Q: How does a nanobody grip a mostly helical surface where nonpolar side chains lie close to acidic ones? That is the problem at this site on the HrpF protein.

The target sequence is: MSIAQISLPKGVGPHAEKLFDAITQASNADELNRAGGKAEGFVLGLESTKAIKSQVAESLYVAYDDAASQRAAELA

The starting nanobody is: EVQLVESGGGVVQPGGSLRLSCAASGFAFSFFGMSWVRQAPGKGPEWVSSIGAGGDPTLYADSVKGRFTISRDNSKNTLYLQMNSLRPEDTALYYCAKEGIIRGEPDYSSQGTLVTVSS

Here is the predicted structure of the unmutated complex.
Amino acid sequence: MSIAQISLPKGVGPHAEKLFDAITQASNADELNRAGGKAEGFVLGLESTKAIKSQVAESLYVAYDDAASQRAAELA
Amino acid sequence: EVQLVESGGGVVQPGGSLRLSCAASGFAFSFFGMSWVRQAPGKGPEWVSSIGAGGDPTLYADSVKGRFTISRDNSKNTLYLQMNSLRPEDTALYYCAKEGIIRGEPDYSSQGTLVTVSS
């Protein structure tokens, strides 16, 4: 699932996309896991401050996790 | 298809030891954290231990710290649990699980291996 389809507050989308790109472009396991951690922290921060609803947070988590799993398969 | 096959369970006396193995296939094993979860008869699942993709960090439930050691061999796509000083309350069906990179939540898709500690 791409994050382009997820409705986000103004100004949030470009940052969400940068984190997505860091995952899809990771060159090894260390980079991939670091990028994943940054994306996880981003979503947690948005949800905990109520900038997004839990349903939106779940969609982001799924999109980032799917991207990470796909990238791991590509690098293997 | 992700496949996890546990082995090494059996019947042991209290104070005994067992080493569990989990053979993994169908995914890039070395990229993912792994965990052990157990389910005692009539109880819900209980997290036991987790290990990061590269072999660290290792984390343990308080009930098993100092007695159990999680490890992995990425060249063999295999996860291990060394269980020492076993107690009757360790009796359970033990499963390994693949963690997600983002959230780390385990995926339970295996049969498990039965450990019985008989007094």
């Amino acid at each position: 699932m791409s994050i382009a389809q997820i409705s986000l507050p103004k100004g949030v989308g470009p940052h969400a996309e940068k984190l997505f790109d860091a995952i899809t472009q990771a060159s090894n396991a260390d980079e991939l896991n670091r990028a994943g951690g940054k994306a996880e922290g981003f979503v947690l921060g948005l949800e905990s401050t109520k900038a997004i609803k839990s349903q939106v947070a779940e969609s982001l988590y799924v999109a980032y996790d799917d991207a990470a799993s796909q990238r791991a398969a590509e690098l293997a | 298809e992700v496949q996890l096959v546990e082995s090494g369970g059996g019947v042991v006396q209290p104070g005994g030891s067992l080493r569990l193995s989990c053979a993994a296939s169908g995914f890039a094993f070395s990229f993912f954290g792994m965990s052990w979860v157990r389910q005692a008869p009539g109880k819900g699942p209980e997290w036991v231990s987790s290990i990061g993709a590269g072999g660290d960090p290792t984390l343990y439930a308080d009930s098993v710290k100092g007695r159990f050691t999680i490890s992995r061999d990425n060249s063999k796509n295999t996860l291990y649990l060394q269980m020492n000083s076993l107690r009757p309350e360790d009796t359970a069906l033990y499963y390994c699980a693949k963690e997600g990179i983002i959230r780390g939540e385990p995926d339970y898709s295996s049969q498990g291996t039965l450990v019985t500690v008989s007094s």

A: It has to make contacts that repay the cost of displacing water from both kinds of surface. Everything said here about binding, structures and outcomes alike, is computed rather than measured.

Q: In the first trial, which way does affinity move with the binder edits A28→D and F31→D?

A: Downward, by prediction. Binder F31 lies against target A29, L32, A72 and L75, while binder A28 only grazes target A72 and A76. The variant has no reliable pose. Charge probably suits this nonpolar patch poorly, though neither edit can be blamed alone. The start remains the current lead.

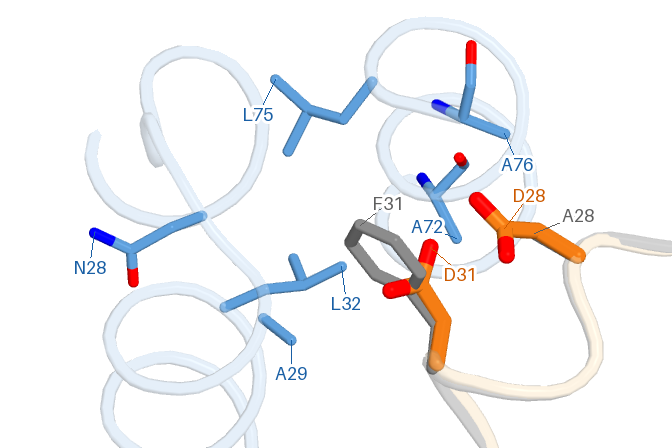
A28→D and F31→D overlaid on the starting pose near target A29, L32, A72 and L75, with old side chains gray, new ones orange and target residues blue. Dashes in these pictures mark polar contacts in a single prediction; a bond that most other predictions lack is treated as absent in the text.

Q: Do F31→Y and G100→L together raise binding?

A: They are predicted to, and both enter the current lead. Y31 keeps the phenylalanine's contacts and adds target N28. L100 rests against target D65, which glycine hardly reaches, although binder I101 loses contact with target L32 and N33. This trial cannot divide the credit between the edits.

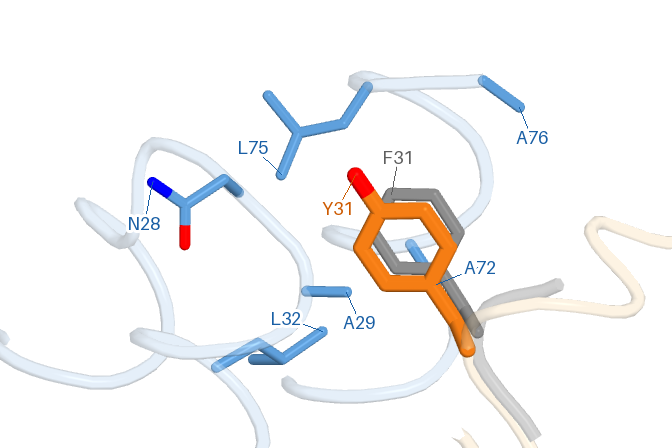
F31→Y beside target N28, A29, L32, A72 and L75.

Q: Could F32→Q weaken the interaction?

A: Yes, the predicted loss is large. Binder F32 sits against target A72, and with glutamine no dependable complex emerges. A flexible polar amide is probably a poor substitute for a ring covering alanine's methyl group.

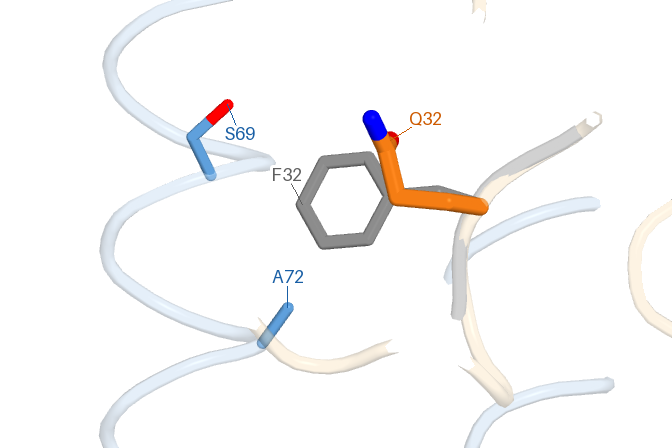
F32→Q overlaid on the earlier pose, near target S69 and A72.

Q: Does the I102→W variant bind less well than the current lead?

A: Yes, far less well in the model. Binder I102 nestles among target G36, E40, Y61, Y64 and D65, with a backbone hydrogen bond to D65. The variant cannot be placed reliably, perhaps because tryptophan is too bulky for that space.

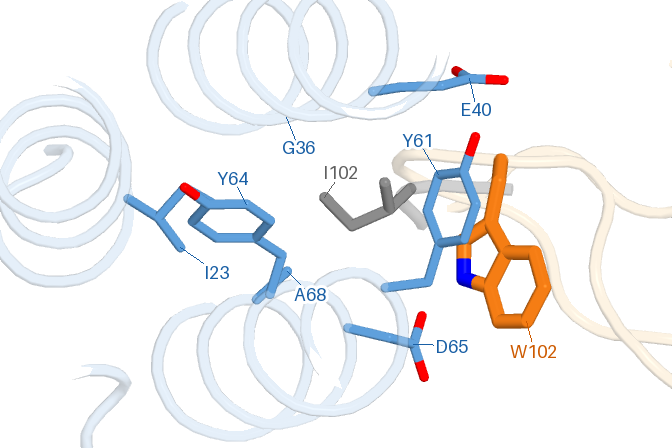
I102→W among target G36, E40, Y61, Y64 and D65.

Q: Where does affinity go with F32→I and R103→S?

A: Sharply downward, as computed. In the current lead, F32 covers target A72, while R103 forms salt bridges with target E58 and D65 and leans on Y61. The variant's placement is uncertain. Serine cannot supply those charge pairs and isoleucine lacks the ring, so either edit could be responsible.

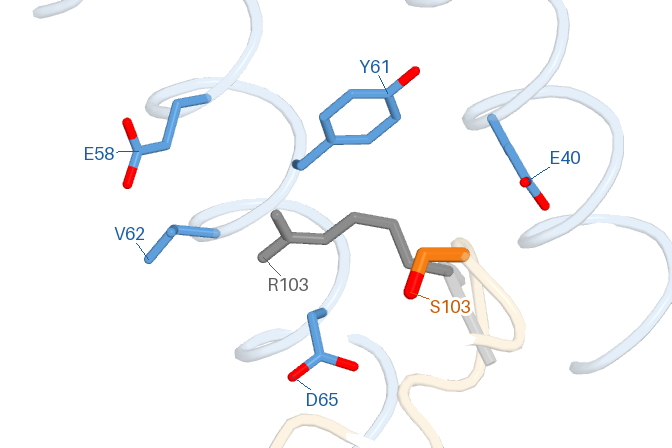
R103→S near target E58, Y61 and D65.

Q: Say whether I101→Y with I102→H raises binding.

A: It doesn't; predicted binding falls steeply. Binder I101 touches target A68, and both isoleucines make backbone hydrogen bonds to target D65. No convincing pose survives the edits. Two polar rings may disturb this close fit, but their effects are not separated.

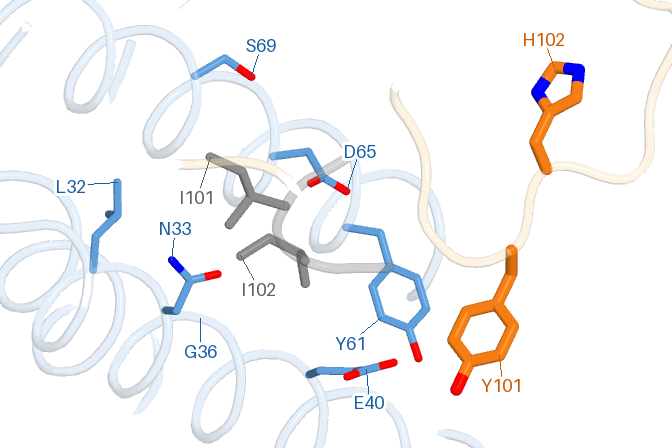
I101→Y and I102→H overlaid on the earlier pose, near target L32, N33, G36, Y61 and D65.

Q: Might Y31→H loosen the interaction?

A: Yes, it is expected to weaken it greatly. The binder's tyrosine spans target N28, A29, L32, A72 and L75, whereas histidine yields no trustworthy arrangement. Its smaller, more polar ring plausibly covers the alanines and leucines less well.

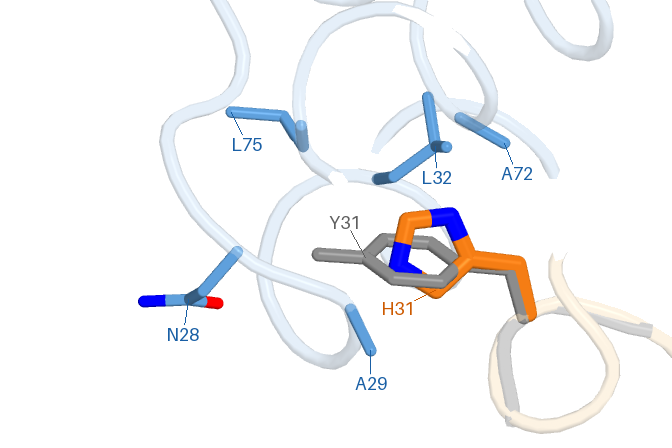
Y31→H overlaid on the earlier pose, beside target A29, L32, A72 and L75.

Q: Is the I101→N variant a weaker binder than the current lead?

A: Yes, much weaker by prediction, with no settled pose. Asparagine could in principle keep the backbone hydrogen bond to target D65, so the likelier cost is losing isoleucine's nonpolar contact with target A68.

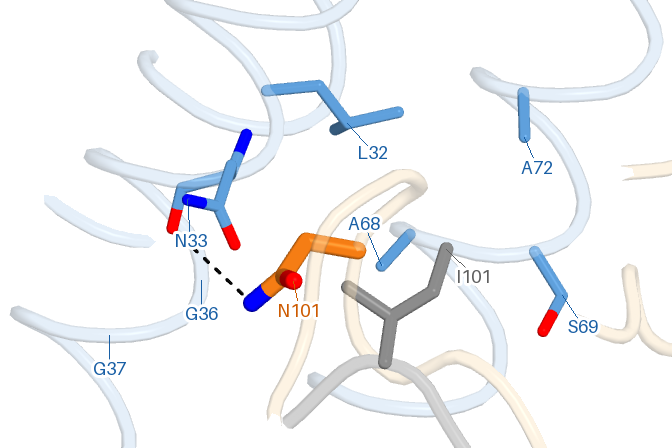
I101→N near target L32, N33 and A68.

Q: In which direction does Y31→M move affinity?

A: Far downward, in the prediction. The tyrosine's contacts around target L32, A72 and L75 give way to an ill-defined complex. Methionine is nonpolar, so that property alone seems insufficient here; the patch may need the broad, rigid face of a ring.

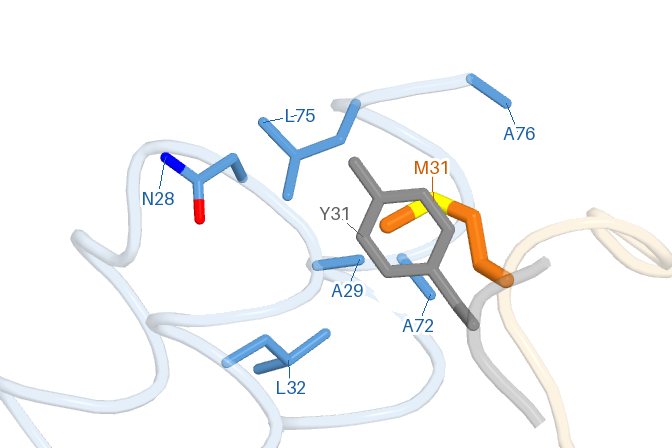
Y31→M beside target A29, L32, A72 and L75.

Q: Does A28→F raise binding?

A: No, it lowers modelled binding a great deal. Binder A28 just brushes target A72 and A76, and phenylalanine leaves the complex unresolved. Such light contacts don't explain the loss, though there may be no room for a ring.

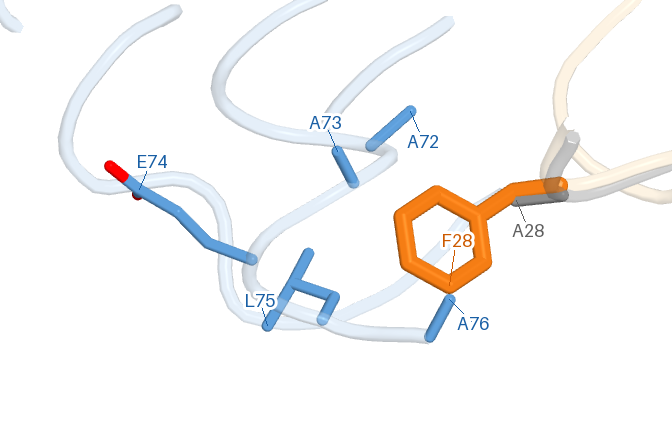
A28→F overlaid on the earlier pose, near target A72, L75 and A76.

Q: Could L100→K weaken the interaction with the target?

A: Unlikely; it is predicted to strengthen it, and K100 joins the current lead. Like leucine, lysine lies against target D65. Its positive charge plausibly suits that acidic neighbor, although no salt bridge between them appears. Elsewhere, binder I101 regains target L32 and N33, and binder R103 adds a backbone hydrogen bond to target E40, suggesting that the whole loop sits better.

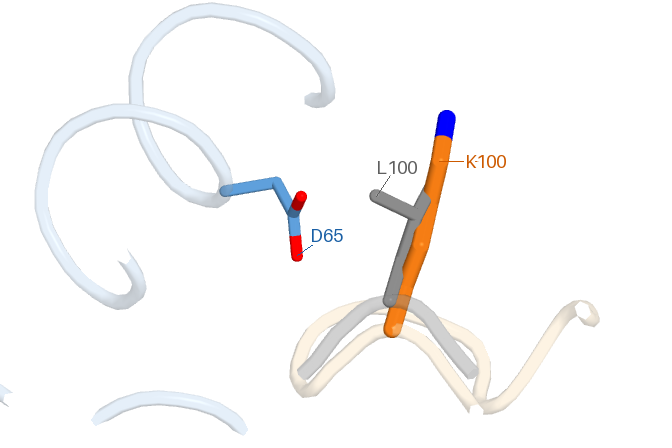
L100→K beside target D65.

Q: Does the variant with I101→M and I102→Y bind less well than the current lead?

A: Yes, by a wide computed margin. Binder I101 now touches target L32, N33 and A68, and binder I102 meets target G36, Y61, Y64 and D65. The variant finds no clear position. A longer chain and a large ring may fit poorly where compact, branched side chains sit, but the trial isolates neither edit.

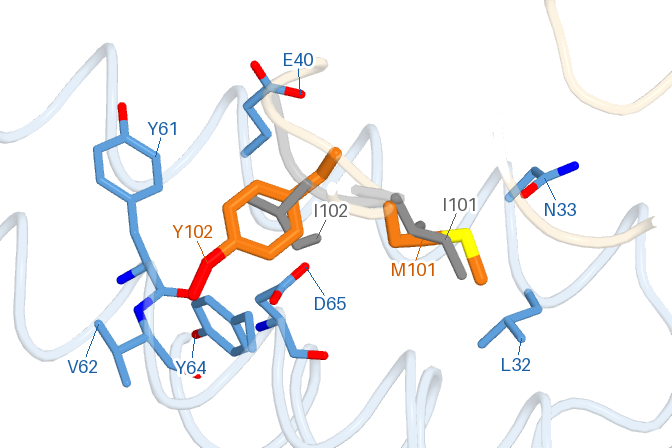
I101→M and I102→Y near target L32, N33, Y61, Y64 and D65.

Q: Which way does affinity go with K100→F and I101→V?

A: Steeply down, according to the model. Lysine's contact with target D65 and isoleucine's with target L32, N33 and A68 have no dependable counterpart, since the new pose is uncertain. Phenylalanine removes a positive charge beside an acid, and valine shortens the reach by a carbon. Either or both could matter.

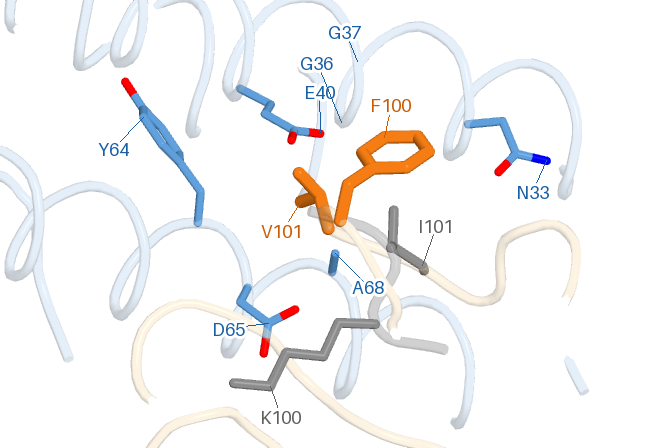
K100→F and I101→V near target N33, D65 and A68.

Q: Say whether Y31→F raises binding.

A: It does, by prediction, so the starting residue returns to the current lead. Both rings touch target N28, A29, L32, A72 and L75, and both residues make a backbone hydrogen bond to target N33. The contacts therefore don't explain the gain. Possibly tyrosine's hydroxyl is a burden on this largely nonpolar patch.

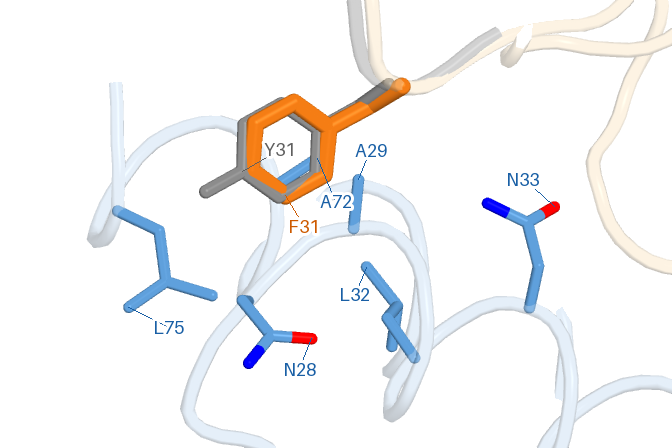
Y31→F beside target N28, A29, L32, N33, A72 and L75.

Q: Might I102→R weaken the interaction?

A: Yes, the expected drop is severe. Isoleucine sits between target G36, Y61 and Y64 and the acidic E40 and D65, yet arginine produces no credible pose. Despite the nearby negative charges, this space seems to call for a compact nonpolar side chain.

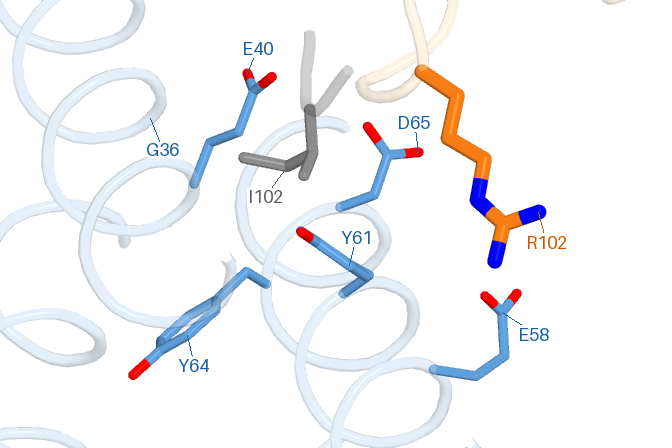
I102→R overlaid on the earlier pose, among target G36, E40, Y61, Y64 and D65.

Q: Does the F31→G variant bind less well than the current lead?

A: Yes, far less well as modelled. Glycine has no side chain to cover target N28, A29, L32, A72 and L75, and the binder's placement becomes doubtful. Losing that cover is the likely cause, perhaps along with added backbone flexibility. F31 stays.

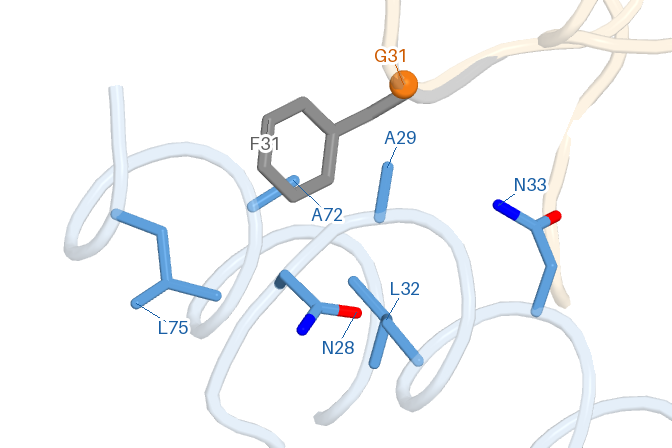
F31→G overlaid on the earlier pose, beside target A29, L32, A72 and L75.

Q: Which design ranks highest overall?

A: The one carrying F31 and K100, whose sequence is: EVQLVESGGGVVQPGGSLRLSCAASGFAFSFFGMSWVRQAPGKGPEWVSSIGAGGDPTLYADSVKGRFTISRDNSKNTLYLQMNSLRPEDTALYYCAKEKIIRGEPDYSSQGTLVTVSS

It is predicted to bind far better than the start, with moderate confidence in its modelled interface. Its only net change is G100→K, so that substitution accounts for the overall difference.

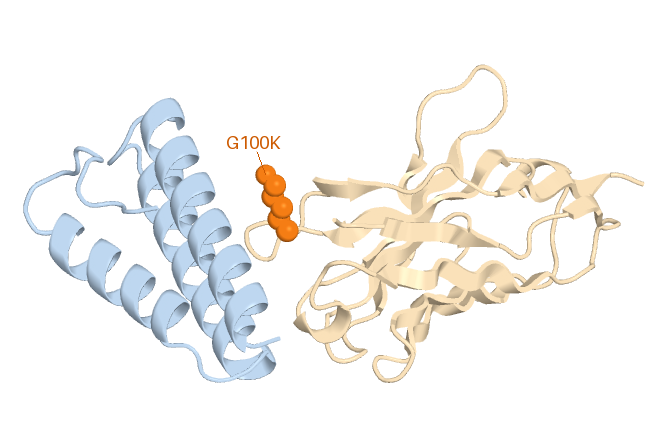
The whole final complex, with the target pale blue, the binder pale orange and the G100→K side chain as orange spheres.

Q: What does this target want from a binder?

A: The predictions favor two groups of binder residues. The first is aromatic: F31 over target A29, L32, A72 and L75, with F32 also on target A72. At position 31, phenylalanine ranks above tyrosine, and both rank far above histidine, methionine or glycine.

The second runs from binder position 100 to 103. Lysine is the preferred choice tried at 100, beside target D65. Isoleucines at 101 and 102 supply close nonpolar contact along with backbone hydrogen bonds to that same aspartate. R103 pairs with target E58 and touches E40 and Y61, which suggests keeping its positive charge, though no trial changes it alone.

The predictions argue against a bulky ring at binder position 28, a polar amide at 32 or 101, and tryptophan or arginine at 102. They favor positive charge on either side of the two isoleucines, with that pair kept compact, branched and nonpolar.